How does a small helical protein hold on to a surface where arginines and carboxylates lie among leucines, a tyrosine ring and exposed backbone? That is the problem posed by this site on a fumarylacetoacetase-like C-terminal domain-containing protein from Rikenellaceae.

Here is the target: MNILVSPLTGGSFYFRSDSTLIRALTDFYKPDYVESISAVPVICFRSERSGKSVLEQFARRYLGPFSCGIILKAVLRGDSVKEADRIFVQNALDYSTVIPYDLIPLDRLPDSISASRPFVIKINGLERCRIEQHPGIQELSRRFADISRYCSVRTGDMLAFELAPEVPVGREEHLTATFGTGGSISIIVR

And here is the starting minibinder, 65 residues long: SEDERRRAIYRAKRILWDRILRLYDELNRLEDEAAAGRGTPESDARSAQIRAEIKQLWAQIRALN

Co-folded model of the target and the binder:
């Protein structure tokens, strides 16, 4: 199962394999070749279809049940990893893709992120990110269509959309994220 | 303890999730064969069965608390 990630404007496409999914409720252990970690809030959809080069007008058919989540991005130490391998290493870290298993039916999307039910990231209890609306279906459709030009999607893949700029997470800091529907994520970076 | 309970529930959900992933692999193989003109009534029936089983497994995940 692949996780295709659509970046914010100006960012680069990437994807993660299911080997990067958090597999247990545990702390994140930063490898010695990683200088720092940041957290990117995402909204993720399970794909309902297989396809490639999907036209924007057909993109909605691919959006199935969804969840909010966090993608942990790594900054690699100077010369710790050769240049040709850097993108692979950055996207191969265990437990760096944090998507709850509880997926929400698509008809609940309009009430998933709002001013009254914000997606909030706190670091050591201090609010560092606040998201009060999900992307509209036209934006999601355009962003999926764009990444589908370069990568096939299969039924059961995850389609992740970055929602806001990354939030630095220091060593021994506690990241919590709340989704406004009562769901939450808690990660300590070690 | 509550932490042990939360970890046990998370492990149970992971087991169901891993089963779903294996079912998606089989479903995609069957649908690739059908798109190549090698589909059969038996493989179409298996694809429908897999989709129903996946729905049931998702409902089981949602029921774990």
């Amino acid at each position: 199962m692949n996780i295709l990630v659509s970046p914010l404007t100006g960012g680069s496409f990437y994807f993660r394999s299911d080997s990067t999914l958090i597999r247990a409720l545990t702390d994140f252990y930063k490898p010695d070749y990683v200088e720092s970690i940041s957290a990117v809030p995402v909204i993720c959809f399970r794909s309902e279809r297989s396809g490639k080069s999907v036209l924007e007008q057909f993109a909605r058919r691919y959006l199935g049940p969804f969840s909010c989540g966090i993608i942990l991005k790594a900054v690699l130490r100077g010369d710790s990893v050769k240049e040709a391998d850097r993108i692979f290493v950055q996207n191969a870290l265990d437990y760096s893709t944090v998507i709850p298993y509880d997926l929400i039916p698509l008809d609940r999307l309009p009430d998933s992120i709002s001013a009254s039910r914000p997606f909030v990231i706190k670091i050591n209890g201090l609010e560092r990110c606040r998201i009060e609306q999900h992307p509209g279906i036209q934006e999601l459709s355009r962003r999926f269509a764009d990444i589908s030009r370069y990568c096939s999607v299969r039924t059961g893949d995850m389609l992740a959309f970055e929602l806001a700029p990354e939030v630095p997470v220091g060593r021994e800091e506690h990241l919590t994220a709340t989704f406004g529907t009562g769901g939450s994520i808690s990660i300590i970076v070690r | 303890s509550e932490d042990e309970r939360r970890r046990a529930i998370y492990r149970a959900k992971r087991i169901l999730w891993d089963r779903i992933l294996r079912l998606y692999d089989e479903l995609n193989r069957l649908e690739d064969e059908a798109a190549a003109g090698r589909g059969t009534p038996e493989s179409d029936a298996r694809s429908a069965q897999i989709r129903a089983e996946i729905k049931q497994l998702w409902a089981q995940i949602r029921a774990l608390n």

Every structure and effect we discuss is a computed prediction, with no experiment to confirm it.

The binder's first helix supplies most of the contacts, from Tyr10 to Asp32, and its second adds Trp58 and Ile61. Each round makes a substitution in the best design so far, which we call the template.

We begin with Arg62Gln, in the second helix, where the arginine only grazes the target's Asp102 and Leu103. The predicted effect is strongly negative. The variant cannot be placed reliably on the target, which such light contacts do not explain.

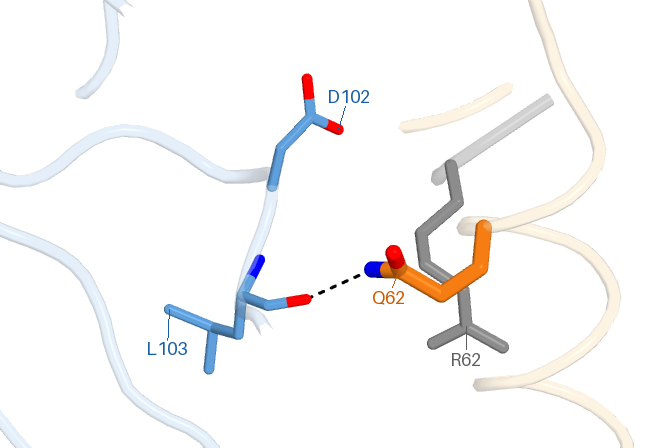
Arg62Gln beside target Asp102 and Leu103, with the old side chain gray, the new one orange and target residues blue. Only one of the repeated predictions is pictured each time, with dashes for its possible hydrogen bonds; the text goes by what most predictions agree on, which may be fewer bonds.

Asp32Gln replaces a first-helix carboxylate that forms a salt bridge with the target's Arg154. We get a large predicted loss. No dependable binding arrangement emerges, perhaps because a neutral amide cannot replace the attraction between opposite charges.

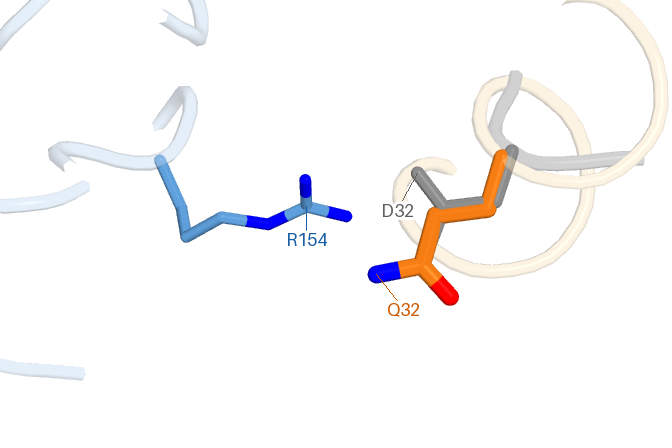
Asp32Gln, overlaid on the earlier pose, with target Arg154.

Tyr10Phe removes a hydroxyl from the first helix. The tyrosine hydrogen-bonds to the backbone of target Ile22 and rests against Arg23, Ala24, Leu25 and Tyr101. The predicted effect is positive, and this becomes the template. Phenylalanine keeps all those neighbors, now simply touching Ile22. The ring seems to be what matters, and the hydrogen bond may not repay the cost of taking the hydroxyl out of water.

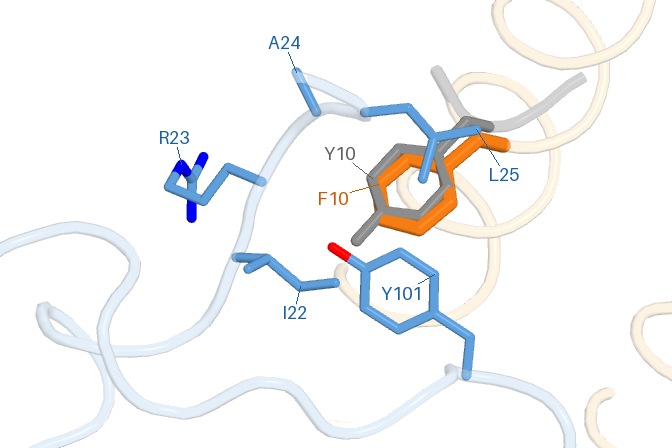
Tyr10Phe among target Ile22, Arg23, Ala24, Leu25 and Tyr101.

With Phe10 in place, Glu31Lys reverses a first-helix charge that only brushes the target's Thr155. The predicted loss is large, and the binder's placement becomes uncertain. Repulsion from the target's arginines is conceivable, but no contact demonstrates it.

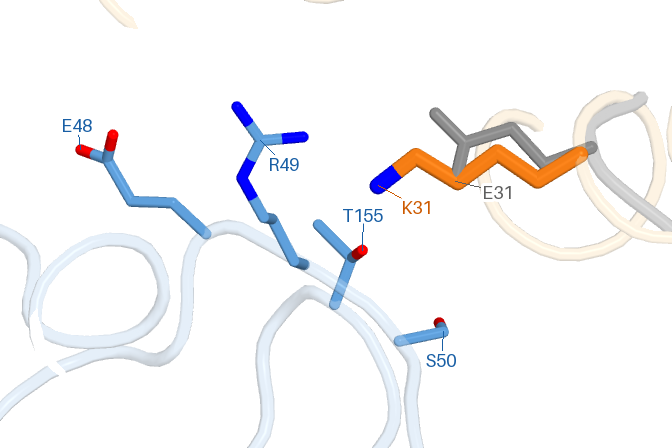
Glu31Lys, overlaid on the earlier pose, near target Glu48, Arg49, Ser50 and Thr155.

Next is Arg62Met, at an arginine that in this template leans on the target's Pro105. The predicted effect is strongly negative. Methionine lies against target Asp102 and Leu103 instead, and distant contacts rearrange: binder Tyr24 gains a hydrogen bond to target Arg46, while binder Arg14 loses its bond to the backbone of target Arg23. Taken with glutamine, this suggests that arginine's charge or reach matters.

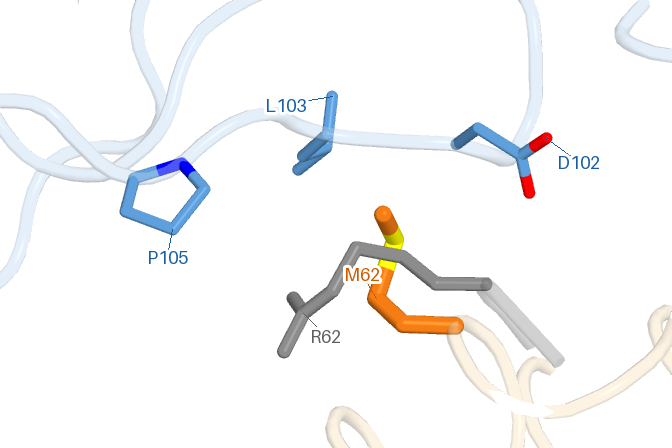
Arg62Met with target Asp102, Leu103 and Pro105.

Glu31Asp shortens the side chain that skims target Thr155 while keeping its charge. The predicted effect is about neutral, so the template keeps glutamate. Aspartate finds no lasting partner, and binder Trp17 loses touch with target Arg46. Apparently the contact with Thr155 is dispensable.

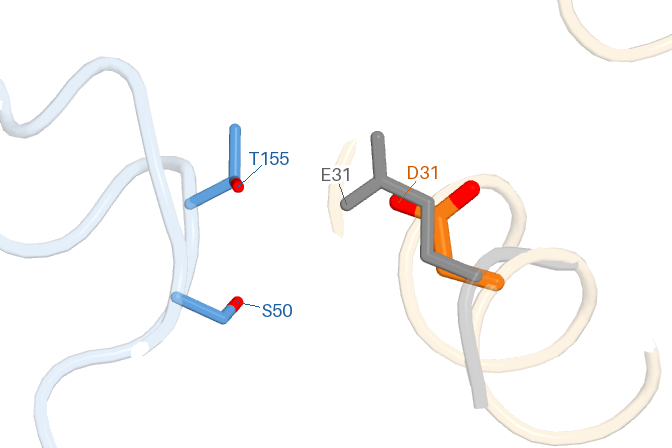
Glu31Asp near target Ser50 and Thr155.

In the second helix, Ile61Val trims a residue that sits against the target's Tyr101 and Asp102. The prediction is essentially unchanged, and isoleucine stays. Valine gives up Asp102 but still reaches Tyr101, which may be all this position needs.

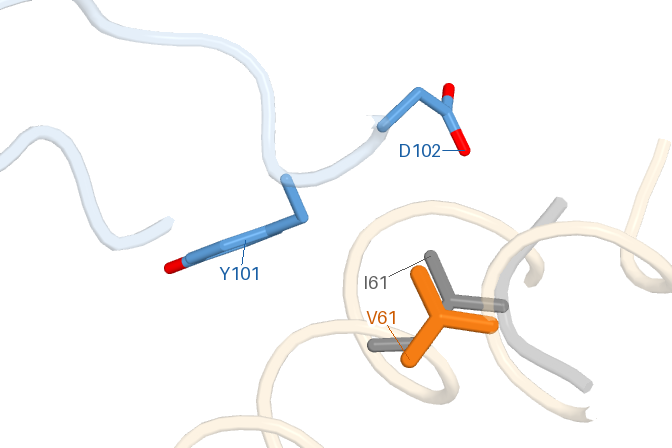
Ile61Val with target Tyr101 and Asp102.

Now consider Arg14Glu, in the first helix. This arginine touches the target's Tyr101 and Arg23 and hydrogen-bonds to the Arg23 backbone, bringing like charges close together. The result is a predicted loss. Glutamate keeps both neighbors and forms a salt bridge with Arg23, but the backbone bond disappears, as does the contact of binder Trp17 with target Leu103. The new ion pair seems worth less than what it displaces.

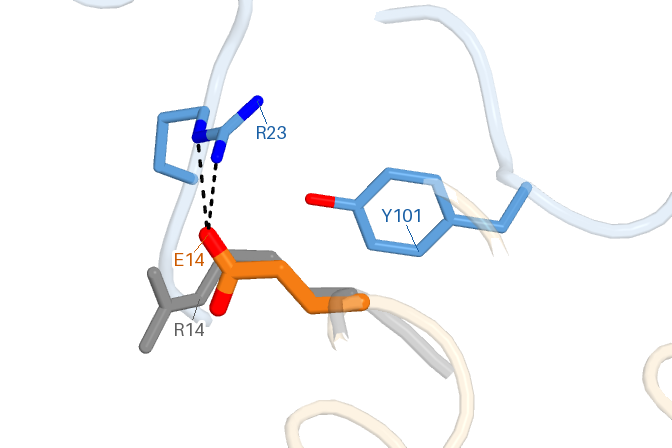
Arg14Glu with target Arg23 and Tyr101.

One turn along, Trp17Glu replaces an indole lying against the target's Arg46, Tyr101 and Leu103. The predicted effect is negative. Glutamate makes salt bridges with target Arg23 and Arg46 and a hydrogen bond to Tyr101, yet it misses Leu103, and binder Phe10 slips off target Ile22 and Leu25. Polar contacts probably cannot make up for the broad nonpolar cover of the ring.

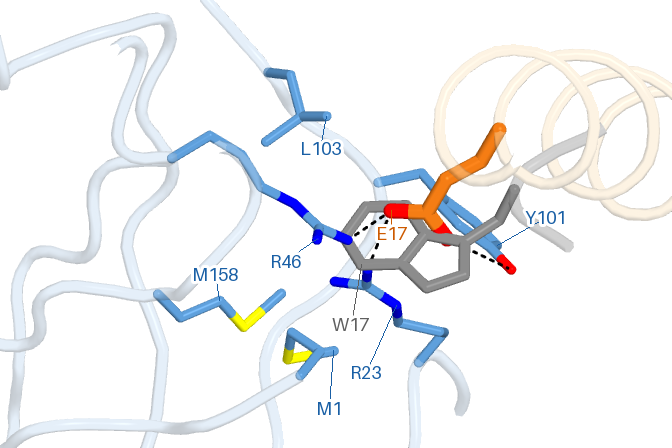
Trp17Glu amid target residues including Arg23, Arg46, Tyr101 and Leu103.

Asn28Ala removes a first-helix amide that hydrogen-bonds to the target's Ser50 and Thr155 backbone while touching Arg154. A large predicted loss follows. No convincing complex is found, plausibly because a methyl group can make neither bond.

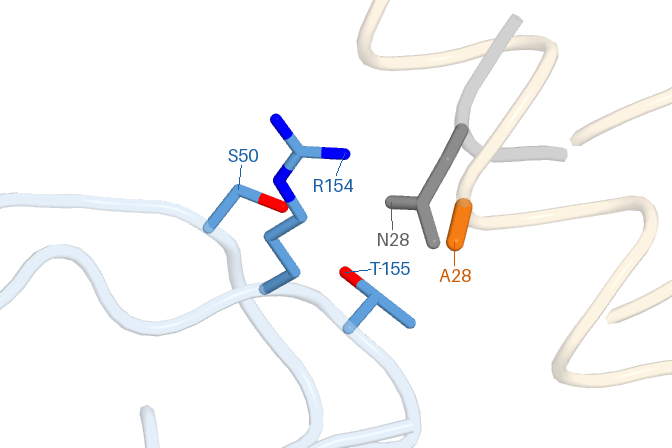
Asn28Ala with target Ser50, Arg154 and Thr155.

What about Asn28Gln, which lengthens that same link to target Ser50 and Thr155 by one carbon? The predicted effect is strongly negative, again without a reliable pose. It appears that the amide must also sit at a particular distance from the helix.

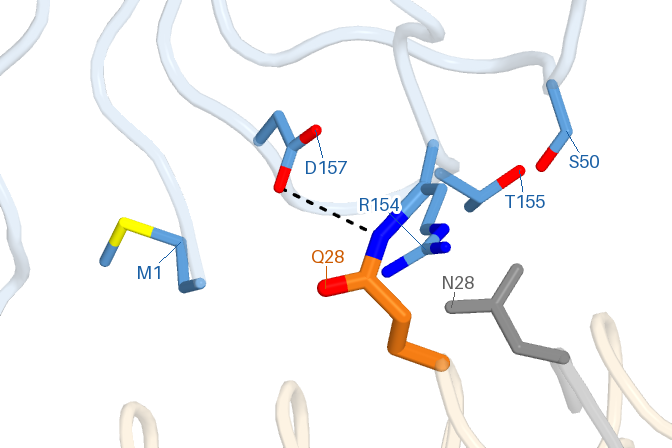
Asn28Gln with nearby target residues, including Ser50, Arg154 and Thr155.

Arg51Ala cuts back a second-helix residue that has only glancing contact with the target's Glu48 and Thr155. We see a large predicted loss, and the binder has no well-defined position. Attraction to Glu48 may contribute, though the template's contacts are too faint to settle that.

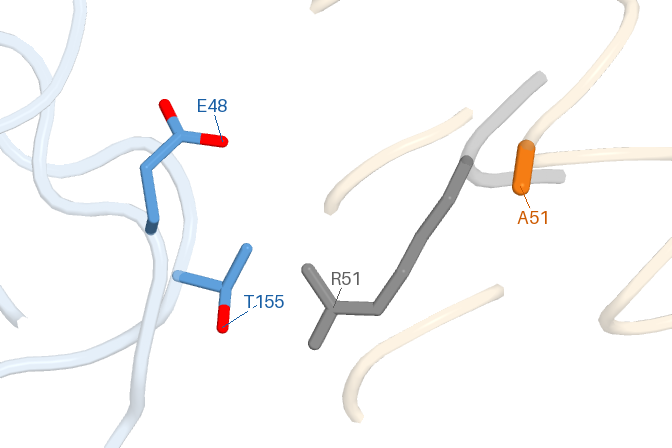
Arg51Ala near target Glu48 and Thr155.

Ile61Phe puts a ring where isoleucine meets target Tyr101 and Asp102. The predicted effect is strongly negative. Phenylalanine touches the same residues, but the binder shifts: its Lys13 leaves Tyr101 and Asp102, and its Arg14 loses the bond to the target's Arg23 backbone. Since valine is tolerated, excess bulk is the likely cause.

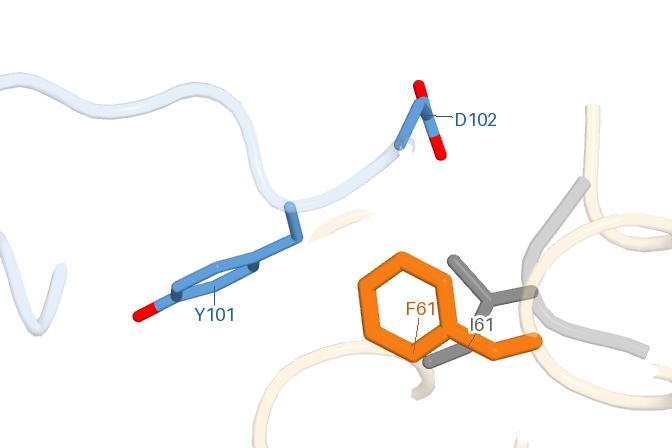
Ile61Phe with target Tyr101 and Asp102.

Asn28Val exchanges the amide bonded to target Ser50 and Thr155 for a branched hydrocarbon of similar size. The predicted loss is large, with no trustworthy placement. Alanine, glutamine and valine together suggest that both the polarity and the length of asparagine count.

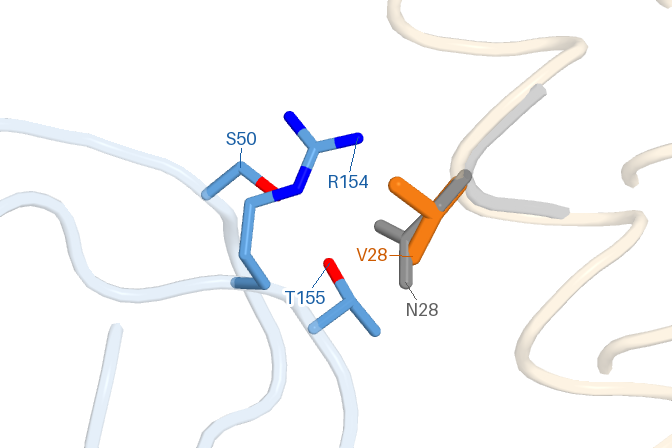
Asn28Val, overlaid on the earlier pose, with target Ser50, Arg154 and Thr155.

Glu31Leu makes the residue at the edge of target Thr155 nonpolar. Its predicted effect is strongly negative, and the complex is left poorly defined. Because aspartate is tolerated while lysine and leucine are not, negative charge probably matters here, perhaps acting at a distance on the target's arginines.

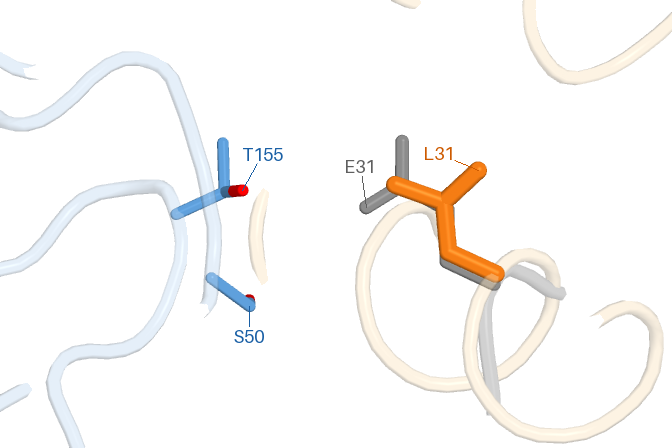
Glu31Leu, overlaid on the earlier pose, near target Ser50 and Thr155.

Trp58Asp replaces a second-helix indole that rests on the target's Arg46 and Leu103. It brings a predicted gain and becomes the template. Aspartate forms a salt bridge with Arg46, and binder Arg62 gains a hydrogen bond to the Leu103 backbone. These likely outweigh the lost packing, which includes that of binder Phe10 on target Ile22 and binder Trp17 on Arg46.

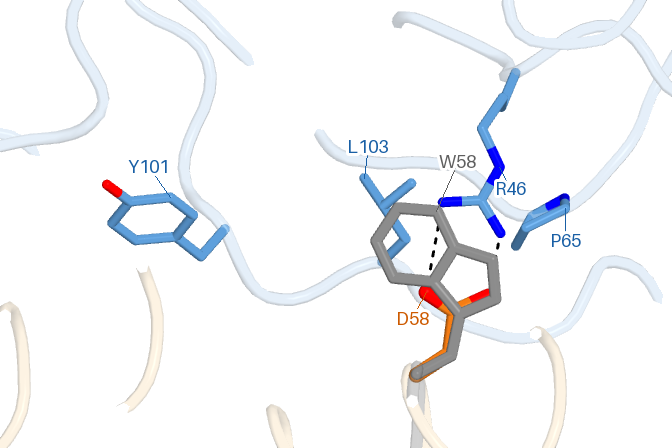
Trp58Asp with target Arg46, Pro65, Tyr101 and Leu103.

The best design is therefore Tyr10Phe+Trp58Asp, a large predicted gain over the start, with a confidently modelled interface. Its sequence is: SEDERRRAIFRAKRILWDRILRLYDELNRLEDEAAAGRGTPESDARSAQIRAEIKQLDAQIRALN

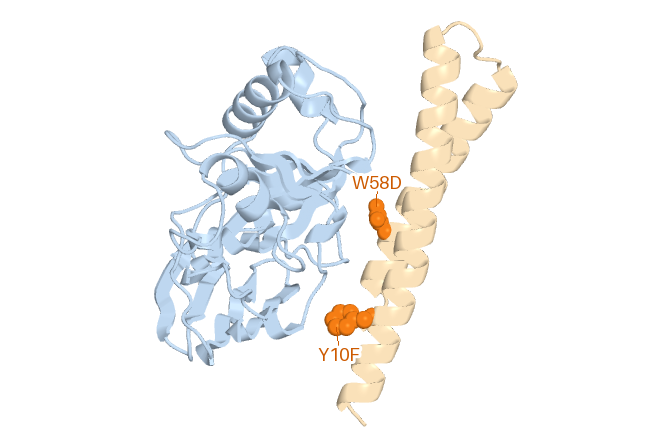
The final complex, with the target pale blue, the binder pale orange and the side chains changed by Tyr10Phe+Trp58Asp as orange spheres.

So what does this target want? Around its Tyr101, the predictions favor nonpolar cover from the binder: phenylalanine at position 10, tryptophan at 17, and a compact branched residue, isoleucine or valine, at 61. Toward the target's arginines they favor selected acids, with Asp58 facing Arg46, Asp32 facing Arg154, and either acid at 31. They also favor asparagine at 28, linking target Ser50 and Thr155, and binder arginines at 14, 51 and 62. In the final model, Arg51 pairs with target Glu48 and Arg62 bonds to target backbone. Binder Lys13 and Tyr24 engage target Asp102 and Arg46 respectively, but remain untested.

The predictions disfavor a bulky ring at 61, a change of length or polarity at 28, and removing the charge at 31, 32, 51 or 62, even where contact looks faint. They also caution against offering an acid to every arginine: new salt bridges form at 14, 17 and 58, yet only at 58 is the predicted effect positive.